Scientist: The target is the ubiquinol-cytochrome c chaperone domain-containing protein from Alphaproteobacteria: MILHYFIKKGTTDKKTAELIYQKIINNVNSIILCNSKVLKKDINTTFEITSIFIISIFFGSKFKKNKDDFLILQEIMNLFTSDLDYSFRLYGIGDMNIGKNVKFYLKKFYFRVSTYEKIFDNSDIDSFILFIQDLKIFYESENTKPVIEFLYDVSNKLIKESKKRSVNSDFLSRLFI

The starting minibinder is: QRITRFQNFIARIIIILILKKHKKGSGSLIEIVMKLPDEELAELLDAIDDFDDDFDEIFERLL

Colleague: All structures and binding effects here are computed rather than measured, so they could be mistaken.

Scientist: How is binding affected by F6K in the binder?

Colleague: Negatively, by prediction. In the binder's first helix, F6 nestles among the target's I55, F58, F59 and V113 and also touches K62 and E117. With lysine there, the binder cannot be placed reliably. A charged side chain probably suits this largely greasy patch less well than an aromatic ring does. The starting design remains the current lead.

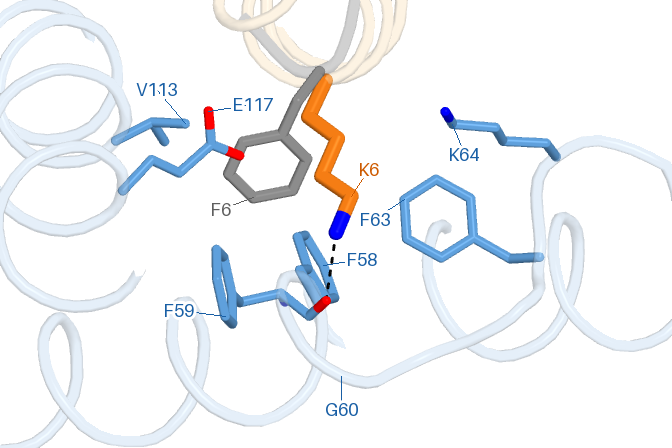
F6K near target F58, F59, V113 and E117, with the old side chain gray, the new one orange and the target's residues blue. Here and below, any dashes link polar atoms that lie close in one sampled model; the description keeps to bonds found in a majority of the models.

Scientist: How would binding shift if the binder took on I10Y?

Colleague: It is predicted to weaken. One turn further along the helix, I10 rests against the target's F58, F109 and V113. The tyrosine mutant has no dependable bound structure, so I can only infer that its larger ring and polar hydroxyl fit this hydrophobic site poorly. I10 stays.

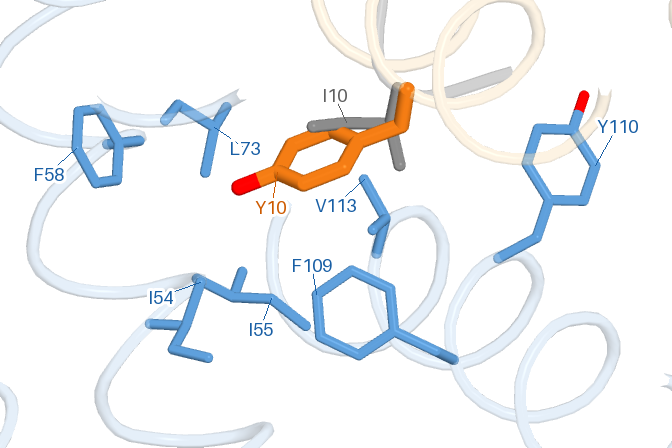
I10Y beside target F58, F109, Y110 and V113.

Scientist: True or false: the L17I mutant would outperform the current lead.

Colleague: False, the two are predicted to tie. L17, also in the first helix, lies against the target's M77 and N78. Isoleucine keeps both neighbors and reaches T81 too, but rearranging a hydrophobic side chain of the same size seems to matter little here. The mutation is not kept.

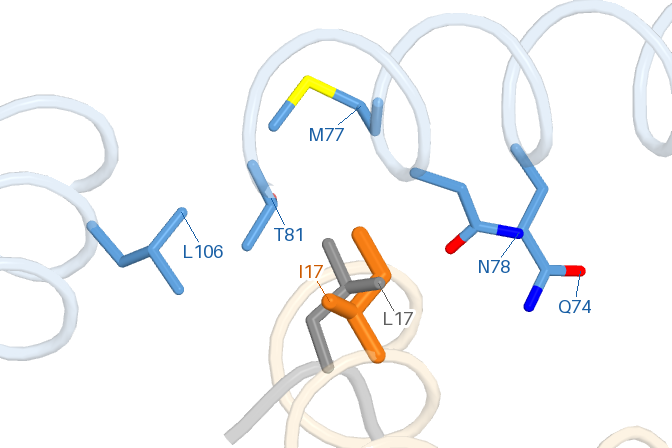
L17I with target M77, N78 and T81.

Scientist: I was wondering whether I13F makes this a weaker binder.

Colleague: Not weaker, just equivalent in the predictions. Midway along the first helix, I13 touches the target's M77. Phenylalanine instead meets F58, F70, L73 and Q74, with a backbone hydrogen bond to Q74. Salt bridges from binder K21 to target D85 and from binder D46 to target K107 disappear, which may cancel the gain. I13 stays.

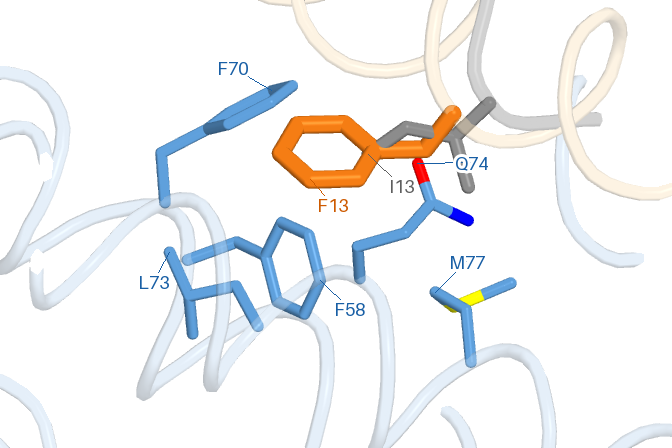
I13F among target F58, F70, L73, Q74 and M77.

Scientist: How is binding affected by Q7L?

Colleague: It isn't, really, as modelled. Q7, in the first helix, contacts the target's Y110, V113 and S114, and leucine does the same, although binder D52 loses its salt bridge to target K103. The amide appears dispensable in this design, but replacing it brings no advantage, so Q7 remains.

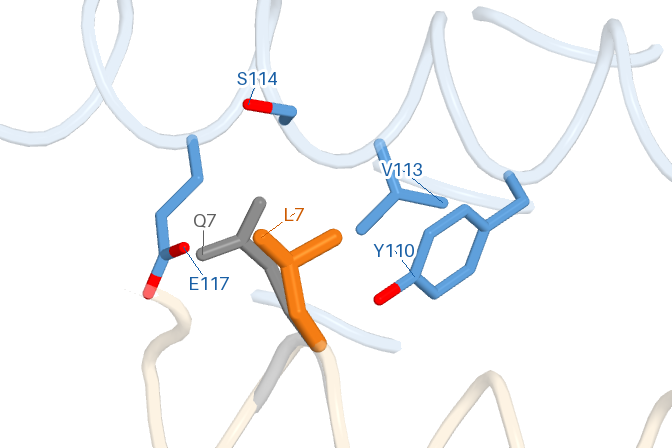
Q7L next to target Y110, V113 and S114.

Scientist: How would binding shift with A11G?

Colleague: It is not expected to shift. The methyl group of A11, in the first helix, leans on the target's Y110, which glycine only grazes. Binder I48 gains contact with target K103 and K107, and binder D46 trades its salt bridge to K107 for a backbone hydrogen bond. These adjustments may offset a small loss. The current lead is unchanged.

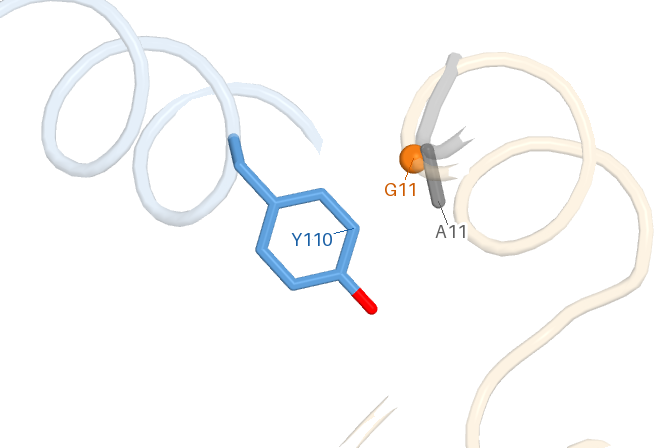
A11G beside target Y110.

Scientist: True or false: F9M would outperform the current lead.

Colleague: True, and by a large predicted margin. In the first helix, both F9 and its replacement touch the target's F70. Backbone hydrogen bonds appear from binder L45 to target K107 and from binder D49 to target K103, while binder D52 loses its salt bridge to K103. Flexible methionine may let the binder settle better than a rigid ring does, though the local contacts don't explain so large a gain. F9M becomes the current lead.

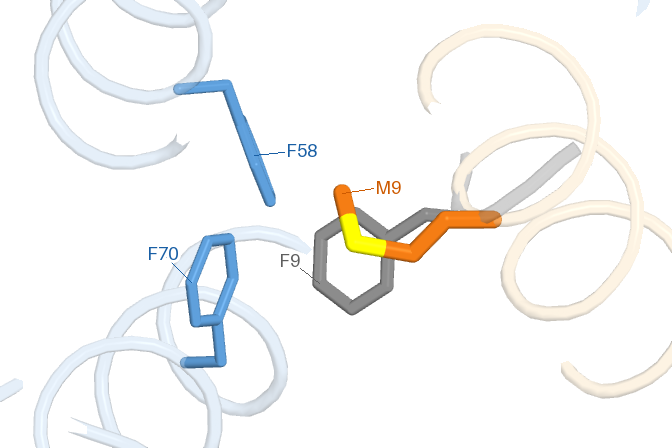
F9M with target F58 and F70.

Scientist: Could you tell me if adding I13M makes it a weaker binder?

Colleague: Yes, it is predicted to be weaker. Methionine exchanges isoleucine's contact with target M77 for F58, F70, L73 and Q74. However, the backbone hydrogen bonds just gained by binder L45 and D49 vanish, so the longer side chain may disturb how the third helix sits. The mutation is dropped.

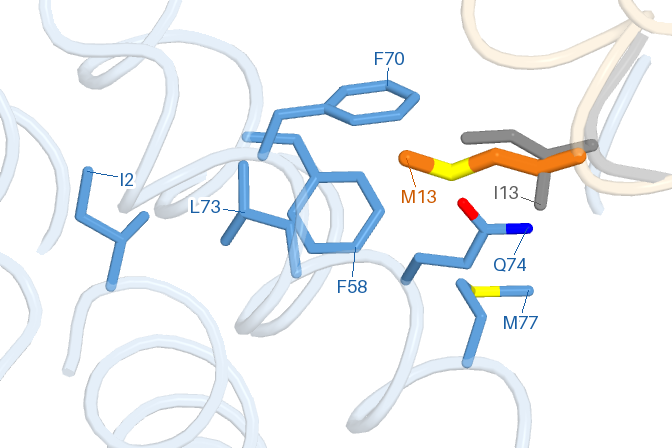
I13M among target F58, F70, L73, Q74 and M77.

Scientist: What does I48L do to binding?

Colleague: It lowers the predicted affinity. In the current lead, I48 in the third helix lies against the target's K103 and makes a backbone hydrogen bond to K107. Leucine holds no lasting contact, the backbone bonds of binder L45 and D49 are lost, and binder K21 comes close to the similarly charged target R89. Isoleucine's branching probably helps position this helix, and it stays.

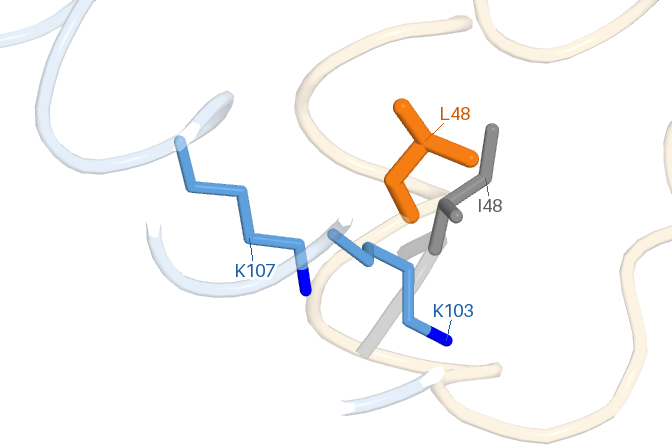
I48L near target K103 and K107.

Scientist: How would binding shift if the binder took on I13V?

Colleague: It is expected to weaken. Valine retains the contact with target M77 and adds F70 and Q74, while binder Q7 gains contact with target Y110 and V113. Yet binder L45 and D49 again lose their backbone hydrogen bonds, suggesting that nearby gains can carry a cost across the interface. F9M alone remains the current lead.

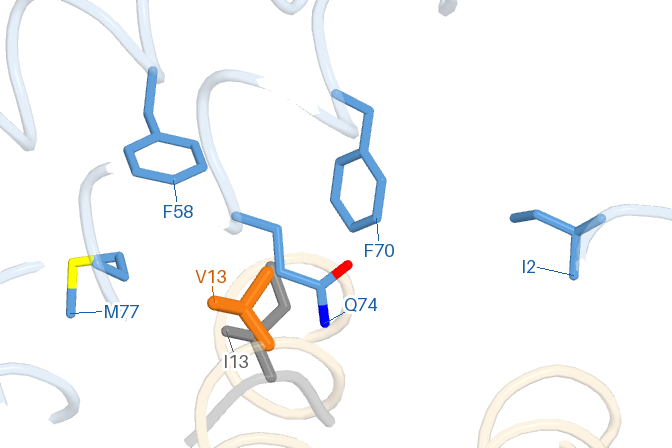
I13V with target F70, Q74 and M77.

Scientist: True or false: the R12W mutant would beat the current lead.

Colleague: False, it is predicted to fall far behind. R12, in the first helix, has no persistent contact with the target, yet tryptophan leaves the binder without a reliable placement. The contacts don't explain this. Trading a charge for a bulky ring might upset the binder's own structure or how it docks. R12 stays.

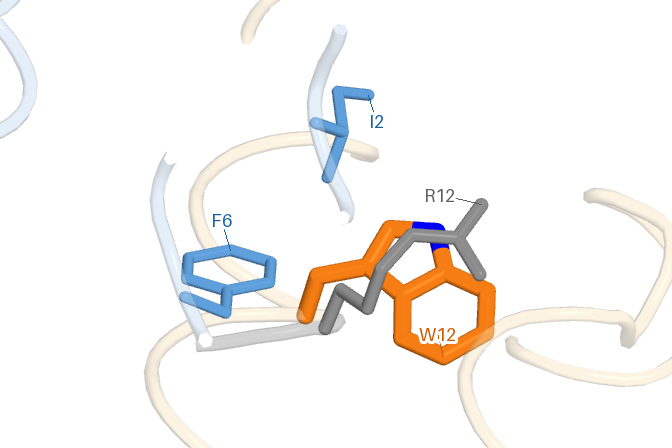
R12W near the target's I2 and F6.

Scientist: I was wondering whether I16M weakens binding.

Colleague: Yes, greatly, according to the prediction. I16 also sits in the first helix with no consistent target contact in the current lead, and the methionine mutant yields no trustworthy bound structure. The cause is unclear, but a position without direct contacts is not necessarily free to change. I16 is retained.

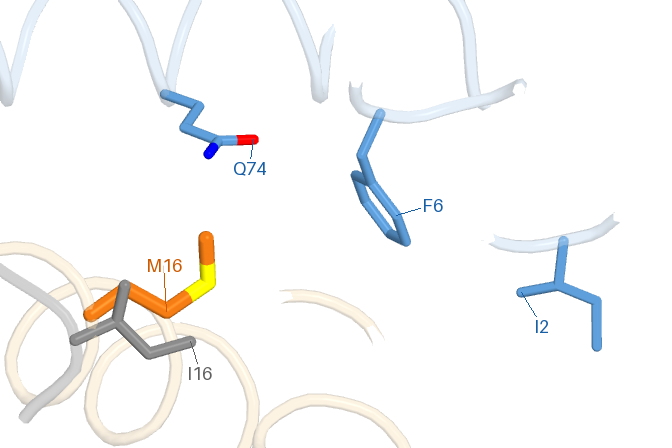
I16M near the target's I2, F6 and Q74.

Scientist: How is binding affected by L17A?

Colleague: Positively, by prediction. Leucine touches the target's M77 and N78, whereas alanine reaches only M77. Binder I13 gains contact with target F58 and a backbone hydrogen bond to Q74, and binder I16 now meets Q74 too. The smaller residue may let this stretch of helix move closer, even though binder M9 leaves target F70 and binder D49 loses its backbone bond to K103. The current lead is now F9M/L17A.

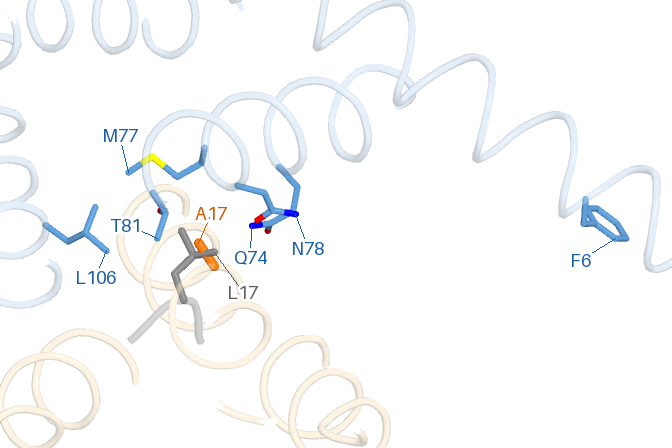
L17A beside target Q74, M77, N78 and T81.

Scientist: How would binding shift with L45M?

Colleague: It is predicted to strengthen. L45, in the third helix, touches the target's Y110 and makes a backbone hydrogen bond to K107. Methionine keeps only the Y110 contact, but binder Q7 gains a hydrogen bond to Y110's backbone and contact with V113, and binder A17 reaches target N78. A pliable, sulfur-containing chain suits aromatic rings and may let both helices fit around Y110. F9M/L17A/L45M becomes the current lead.

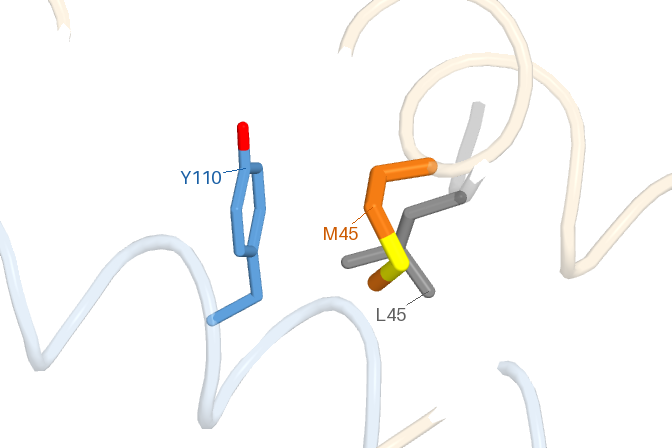
L45M next to target Y110.

Scientist: True or false: adding K21N would improve on the current lead.

Colleague: False, it is expected to underperform. K21, late in the first helix, runs along the target's T81 and D85 and forms a salt bridge with D85. Asparagine touches both but substitutes a hydrogen bond for the bridge. Binder D46 also loses its backbone bond to target K107, and binder D49 parts from target K103 and F104. Shorter reach, perhaps together with the lost charge, could be responsible. K21 stays.

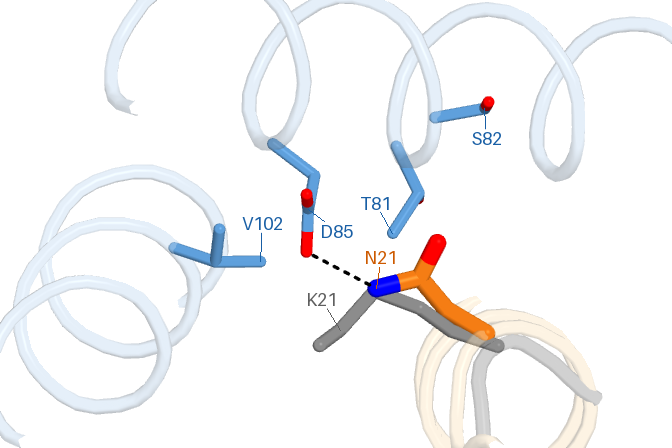
K21N with target T81, S82 and D85.

Scientist: Might I10T make this a weaker binder?

Colleague: Yes, weaker as modelled. Isoleucine contacts the target's F58, F109 and V113, while threonine retains only V113. Binder F6, M9 and I13 pick up target F63, and F6 leaves target K62, but this rearrangement apparently doesn't compensate. Threonine is probably too small and polar for the site, so I10 remains.

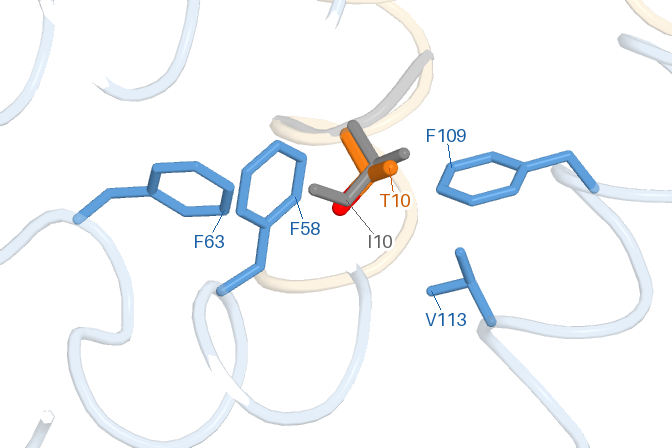
I10T among target F58, F63, F109 and V113.

Scientist: How is binding affected by Q7E?

Colleague: Negatively, in the predictions. Q7 now touches the target's Y110, V113 and S114 and hydrogen bonds to Y110's backbone. Glutamate bonds to S114 instead, loses V113 and brings its negative charge near target E117. Binder D49 also loses close contact with target K103, F104 and K107. Since neutral leucine is tolerated in the starting design, repulsion seems a likelier cause than the missing amide. Q7 is kept.

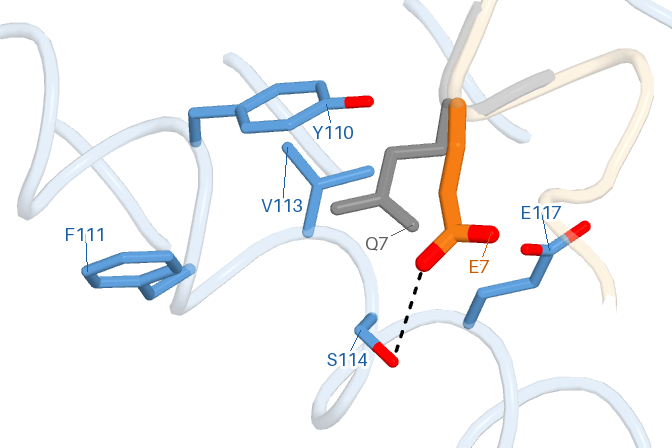
Q7E beside target Y110, V113, S114 and E117.

Scientist: How would binding shift if the binder took on K21Q?

Colleague: No real shift is predicted. Glutamine still lies along the target's T81 and D85, with a hydrogen bond to S82 replacing the salt bridge to D85. The charge therefore seems optional, and the contrast with asparagine suggests that length matters more. The current lead keeps K21.

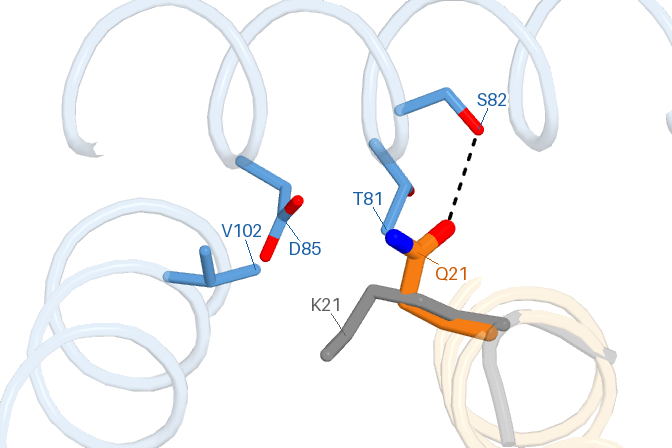
K21Q with target T81, S82 and D85.

Scientist: True or false: I13M, added to F9M/L17A/L45M, would outperform the current lead.

Colleague: False, the prediction is a tie. I13 now contacts the target's F58, F70, Q74 and M77, with a backbone hydrogen bond to Q74. Methionine preserves all of that and adds L73, while binder A17 reaches target T81. The same mutation is unfavorable with F9M alone, so its effect appears to depend on the surrounding residues. It is not carried forward.

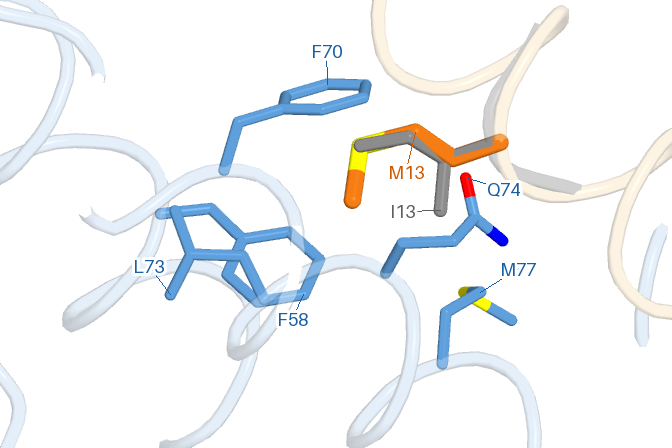
I13M with target F58, F70, L73, Q74 and M77.

Scientist: Which design comes out best overall?

Colleague: F9M/L17A/L45M, which has a confidently modelled interface and is predicted to bind far better than the starting design. Its sequence is: QRITRFQNMIARIIIIAILKKHKKGSGSLIEIVMKLPDEELAELMDAIDDFDDDFDEIFERLL

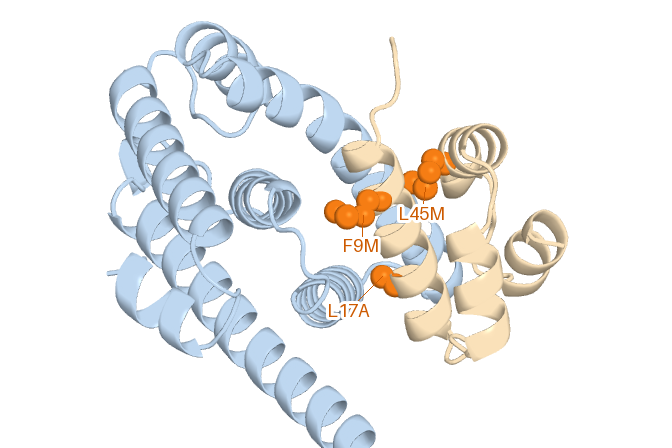
The whole final complex, with the target pale blue, the binder pale orange and the side chains from F9M/L17A/L45M as orange spheres.

Scientist: So what does this target want from a binder?

Colleague: The predictions favor a hydrophobic first helix laid across the target's helices. Binder F6 supplies an aromatic ring to target I55, F58 and F59, and binder I10 a medium-sized aliphatic chain to F58, F109 and V113. Binder I13, I14 and I18 extend that surface toward target M77 and L106. Around this core, the favored choices are flexible methionines at binder positions 9 and 45 and a small alanine at 17.

At the edges, the predictions favor an uncharged residue at binder position 7 and a long polar one, lysine or glutamine, at 21. The target's K100, K103 and K107 are met by the binder's acidic D52, D53 and D49, with I48 lying against K103 and K107.

They argue against lysine at binder position 6, tyrosine or threonine at 10, a negative charge at 7, valine at 13, asparagine at 21 and leucine at 48. R12W and I16M bring the largest predicted losses, despite replacing residues with little target contact. Extra contacts at one position don't reliably improve predicted binding, so each mutation is best judged by how the whole binder sits.